Shaping a minibinder for an MTTase domain

The starting design is an 85-residue minibinder with no reliably predicted position on its target, the N-terminal MTTase domain of tRNA-2-methylthio-N(6)-dimethylallyladenosine synthase from Gluconacetobacter diazotrophicus. All structures, and the effects of all substitutions, are computed rather than measured.

Target: RGLHVITWGCQMNVYDSARMTDVLRPLGYHPVDTPDTADMVILNTCHIRDRAAEKVFSELGRLRLVKEARATEGQQTVLAVAGCVAQAEGKEILARAPFVDIVLGPQTYHRLPEMVARAAR

Starting binder: GEEEIAREIDEILRDEELFKDFIDFMFDYSMEKYGVVFGFNRFRYEALKSGDALEVLREYDPEFVRRLRELLREFREELRRKRSQ

Folding the sequences together gives this model.
Amino acid sequence: RGLHVITWGCQMNVYDSARMTDVLRPLGYHPVDTPDTADMVILNTCHIRDRAAEKVFSELGRLRLVKEARATEGQQTVLAVAGCVAQAEGKEILARAPFVDIVLGPQTYHRLPEMVARAAR
Amino acid sequence: GEEEIAREIDEILRDEELFKDFIDFMFDYSMEKYGVVFGFNRFRYEALKSGDALEVLREYDPEFVRRLRELLREFREELRRKRSQ
């Protein structure tokens, strides 16, 4: 299974993205360099205020198209949003981007294997 | 029993305003309790397509099904408070 992690913002998000990758490896996820071949995509960011919010929703819109394109070929894509933006603005994310499957608050990446297993079936 | 729960979930999934209230409730509950939230729109689509929401939900998250009676009770109480104001 392919995992594509999009990391925006500071060095702490880079560390968190590496941790999320590590915890998903036992489930058979390996990094891929594009969402087009990924069975899971994570957008990890903490910058939702100001212009960063519209950048987040623009990226989610692009990921929706990828998710829908893969679905027409019978493939499932789990889409998650992580980082402090998830805790602070998660309701708005789910309202404006209902195709998002998982919203992860900060420091909950240890819960990711359970959540992904449920979402992926 | 499970039949009553299945009817209640089906009612929530078929009513747009109830579904929106349920998603808001589930977000607050899940983020407070677990720090994570599932998106329910895929579940809604599959449950309405199949006609058996409880079975779709059991396949999706069996732990959630075990707690579902309590969660629905809390949701109904929250909904009553909102609508009485």

Problem: What happens when V36A and V37S shrink neighbouring side chains on the binder's strand?

Solution: Predicted affinity rises sharply, making this candidate the baseline. Ala36 nestles against target Leu104 and Met115, while Ser37 pairs backbone to backbone with target Val103. Smaller side chains may let the strands approach, though neither substitution is tested alone.

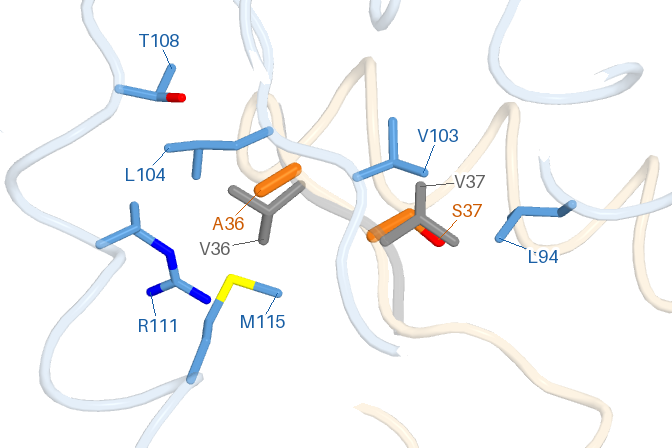
V36A and V37S, old side chains gray and new ones orange, with target Val103, Leu104 and Met115 in blue. In every panel, a dashed line is a polar contact in that particular model; some don't hold up in repeat predictions, and the text doesn't count them.

Problem: How do M31T, in helix 2, and S37E fare?

Solution: They come out far behind in the prediction. Met31 rests on target Gln87 in the baseline, with Ser37 paired to Val103, but this candidate cannot be placed reliably. Either substitution could be responsible.

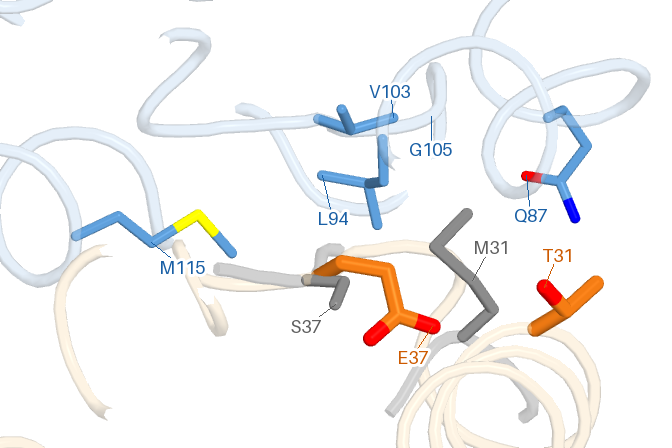
S37E and M31T with target Gln87, Leu94 and Val103.

Problem: What about D10E, Y34R and R42K, in helices 1, 2 and 3?

Solution: Predicted affinity rises, and all three are kept. Glu10 has no lasting target contact, and Arg34 lies against target Arg111 as tyrosine did. Lys42 retains the hydrogen bond to target Ala119's backbone and also reaches that of Arg121, a possible contribution to the gain.

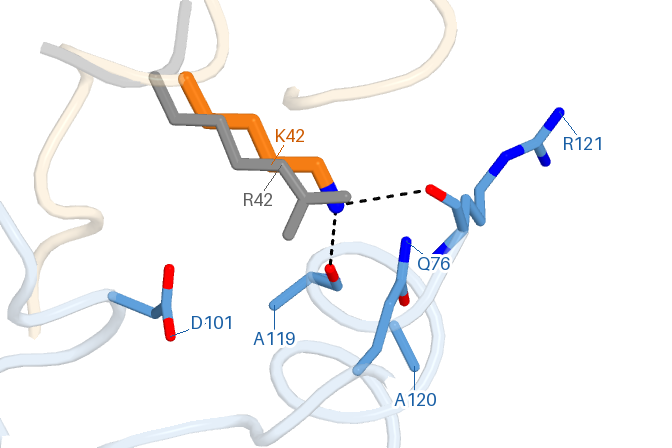
R42K with target Ala119 and Arg121.

Problem: What does reversing a charge with K42D do?

Solution: Predicted affinity falls, so Lys42 stays. Aspartate loses the hydrogen bonds to target Ala119 and Arg121, probably because it is short and cannot donate to backbone carbonyls.

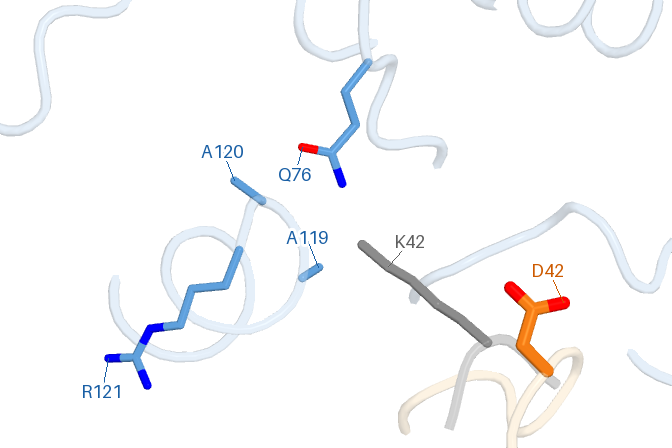
K42D with target Gln76, Ala119 and Arg121.

Problem: Do I5L and I9L, in helix 1, make a difference?

Solution: The pair comes out ahead in the prediction and joins the baseline. Neither position steadily touches the target, before or after. Binder Tyr60 gains a backbone hydrogen bond to target Arg118, but other contacts vanish, leaving no clear explanation.

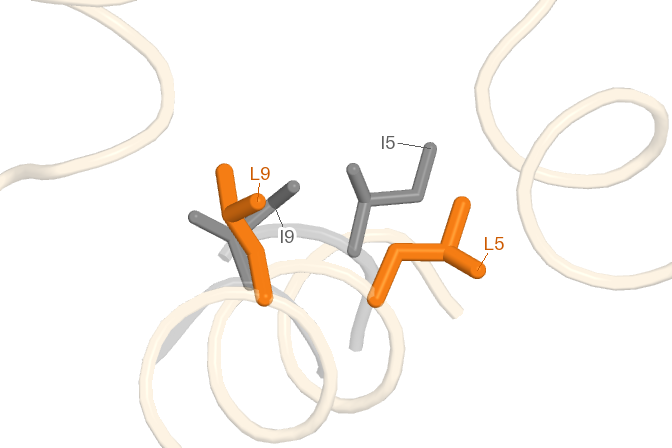
I5L and I9L, with no target residue close enough to draw.

Problem: What follows from restoring starting residues with R34Y, S37V and K42R?

Solution: Predicted affinity falls steeply, and the baseline stands. Contact with target Arg111 and pairing with Val103 survive, but Arg42 lacks lysine's bond to target Arg121, and binder Met31 leaves Gln87. No single substitution can be blamed.

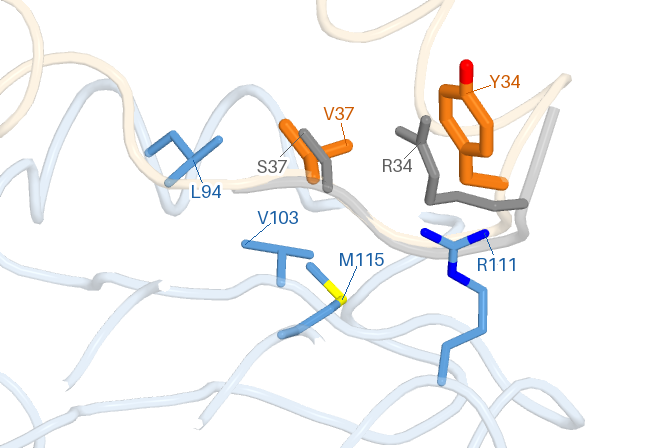
S37V and R34Y with target Val103 and Arg111.

Problem: Where do E8R and D21E, in helices 1 and 2, lead?

Solution: The prediction is about level, and neither is adopted. Old and new residues alike lack a regular partner on the target.

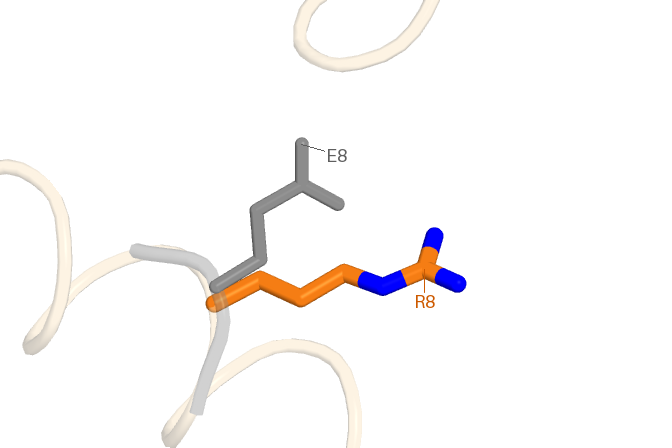
E8R, with no target residue nearby.

Problem: How does helix 2 respond to F27Q with R34Y?

Solution: This candidate lands far behind in the prediction and is dropped. Phe27 covers target Gly90, Lys91 and Val103, whereas Gln27 meets only Leu94. Tyr34 still touches target Arg111. Losing nonpolar cover may hurt, although the tyrosine could too.

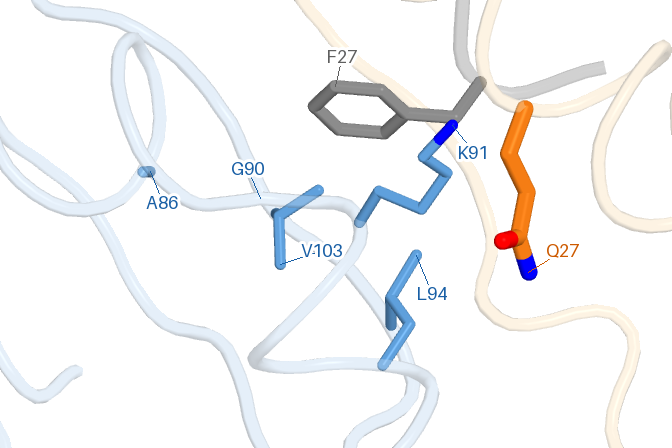
F27Q with target Gly90, Lys91, Leu94 and Val103.

Problem: What if S37V and K42R are made while Arg34 remains?

Solution: Predicted affinity falls heavily, so both are discarded. Val37 still pairs with target Val103. Arg42 trades lysine's hydrogen bonds for a salt bridge to target Asp101, but sits near the positive Arg121. Repulsion or valine's branched shape may contribute.

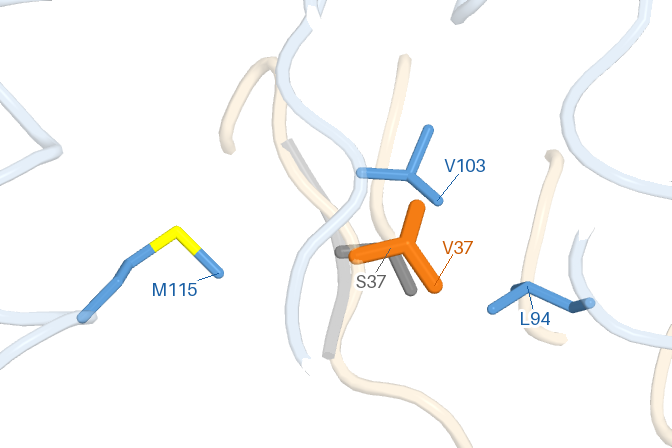
S37V with target Leu94, Val103 and Met115.

Problem: What do S37G and F38N do on the strand?

Solution: They put the candidate far behind in the prediction and are not kept. The baseline pairs Ser37 with target Val103 and sets Phe38 against target Met115 and Arg118, but now no dependable placement emerges. Added flexibility and lost hydrophobic surface are plausible causes.

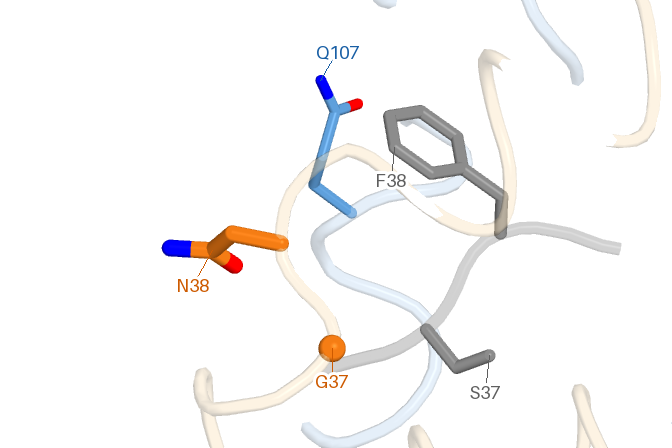
F38N and S37G with target Gln107, the old binder overlaid on the new pose.

Problem: How do D28Q in helix 2 and N41F in helix 3 compare with the baseline?

Solution: Predicted affinity falls far below it. Asp28 had formed a salt bridge with target Lys91, and Asn41 a hydrogen bond to target Pro98's backbone. The replacements lack the charge and the donor, respectively, which may explain why the binder's position becomes uncertain.

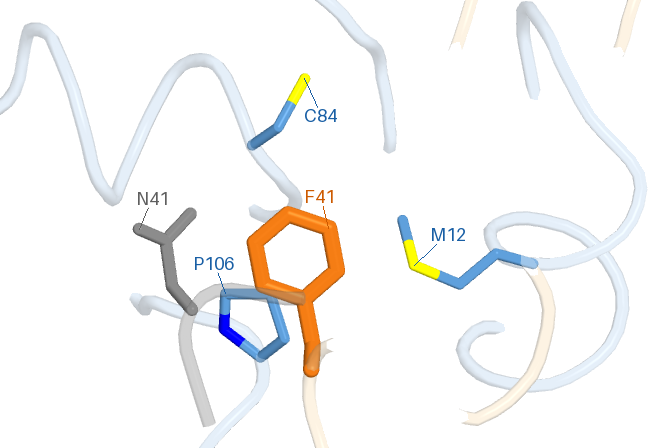
N41F with target Met12, Cys84 and Pro106, the old binder overlaid on the new pose.

Problem: What comes of introducing tryptophans through K42W and D61W?

Solution: A large fall in predicted affinity leaves the baseline in place. Trp42 leans on target Arg121 without lysine's hydrogen bonds, and loop residue 61 still only grazes target Arg118. Binder Asn41 also loses Pro98, suggesting that the bulk disturbs the fit.

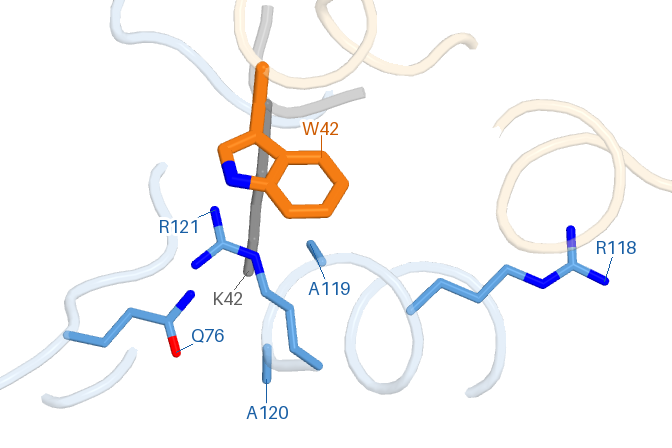
K42W with target Arg118, Ala119 and Arg121.

Problem: How does the strand take S37F with F38L?

Solution: The candidate comes out behind in the prediction and is set aside. Phe37 keeps the pairing with target Val103 and adds Leu94, while Leu38 keeps target Met115 and Arg118 and adds Ala119. Losses elsewhere, including binder Asp24 against Lys91, may outweigh these gains.

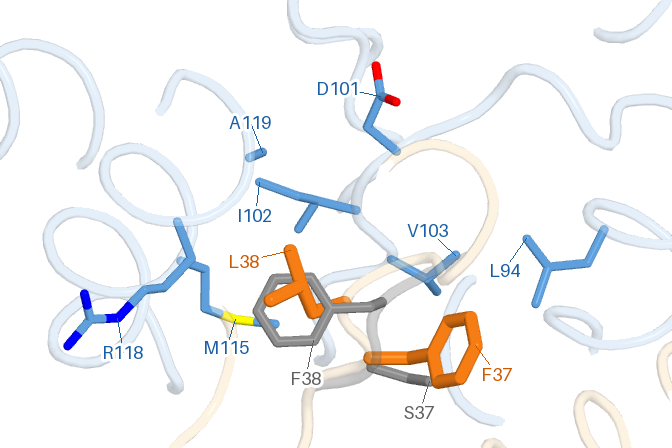
F38L and S37F with target Leu94, Val103, Met115 and Arg118.

Problem: What is the effect of F27W together with E59W, in helix 4?

Solution: Predicted affinity falls sharply, and neither is retained. Trp27 touches the same residues as phenylalanine, and Trp59 adds packing against target Arg118 and Arg121. However, binder Asp28 loses its salt bridge and Phe38 leaves target Met115, perhaps as the larger rings shift the binder.

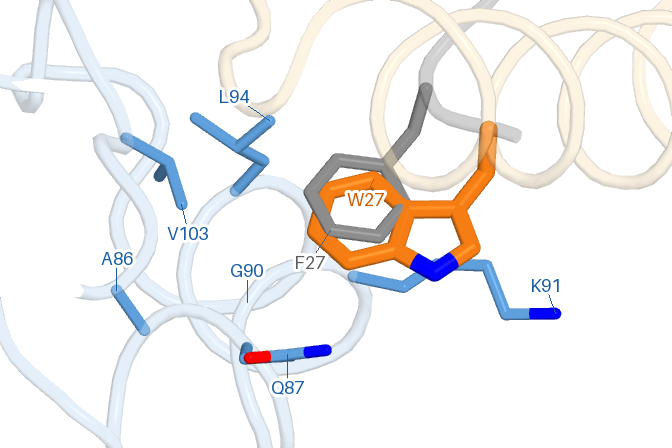
F27W with target Gly90, Lys91 and Val103.

Problem: What happens with I23S alone, in helix 2?

Solution: It comes out slightly ahead in the prediction and is kept. Serine gives up isoleucine's contact with target Leu94, which binder Phe27 picks up, and binder Glu59 gains a salt bridge to Arg121. These gains may just offset hydrogen bonds lost by binder Asn41 and Lys42.

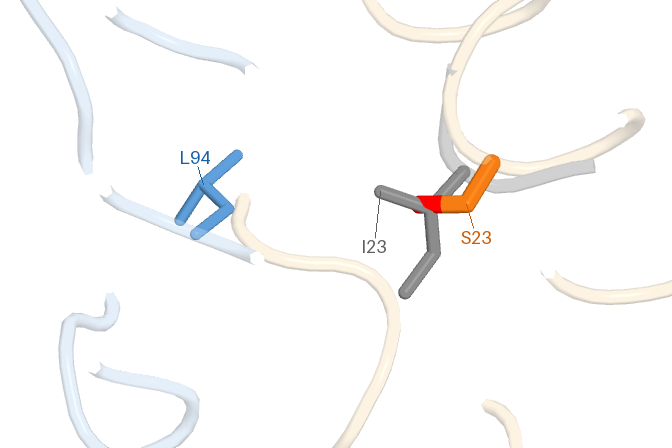
I23S with target Leu94.

Problem: Does V65A, in helix 5, change anything?

Solution: Predicted affinity is essentially unchanged, and Val65 stays. Neither side chain holds a contact with the target.

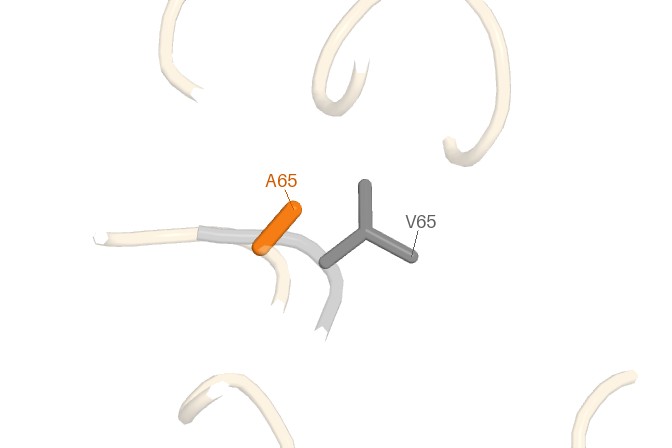
V65A, with no target residue within drawing range.

The best design comes out far ahead of the start in the prediction, with a confidently modelled interface. It carries I5L, I9L, D10E, I23S, Y34R, V36A, V37S and R42K.

Final binder: GEEELARELEEILRDEELFKDFSDFMFDYSMEKRGASFGFNKFRYEALKSGDALEVLREYDPEFVRRLRELLREFREELRRKRSQ

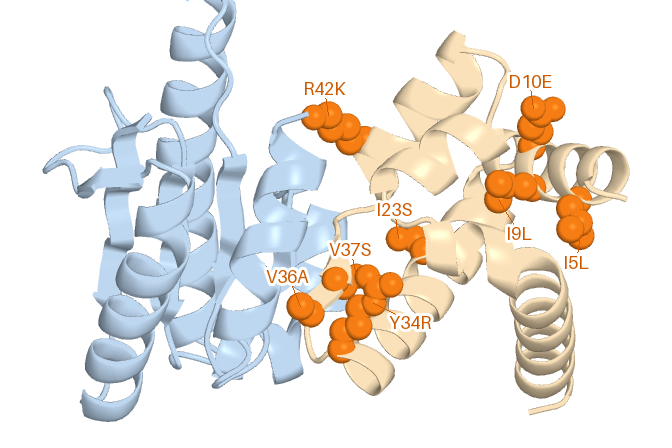
The final complex, target pale blue and binder pale orange, with side chains that differ from the start as orange spheres.

The predictions favor a binder whose Gly35, Ser37 and Gly39 pair with the backbone of target Gly105, Val103 and Asp101. Small Ala36 and Ser37 suit this stretch, with Phe38 against target Met115 and Arg118. Along helix 2, they favor nonpolar Phe27 over target Gly90, Leu94 and Val103, Met31 on target Gln87, acidic Asp28 beside target Lys91, and Arg34 against target Arg111. Beyond the strand, polar Asn41 sits by target Pro98, lysine is the preferred residue tried at 42, and Glu46 and Glu59 meet the charge of target Arg121.

The predictions disfavor aspartate at binder position 42. With less certainty, because these substitutions come in combinations, they also disfavor replacing Ser37, putting polar residues at 27 or 38, and crowding the interface with extra aromatic rings, even where those rings add contacts.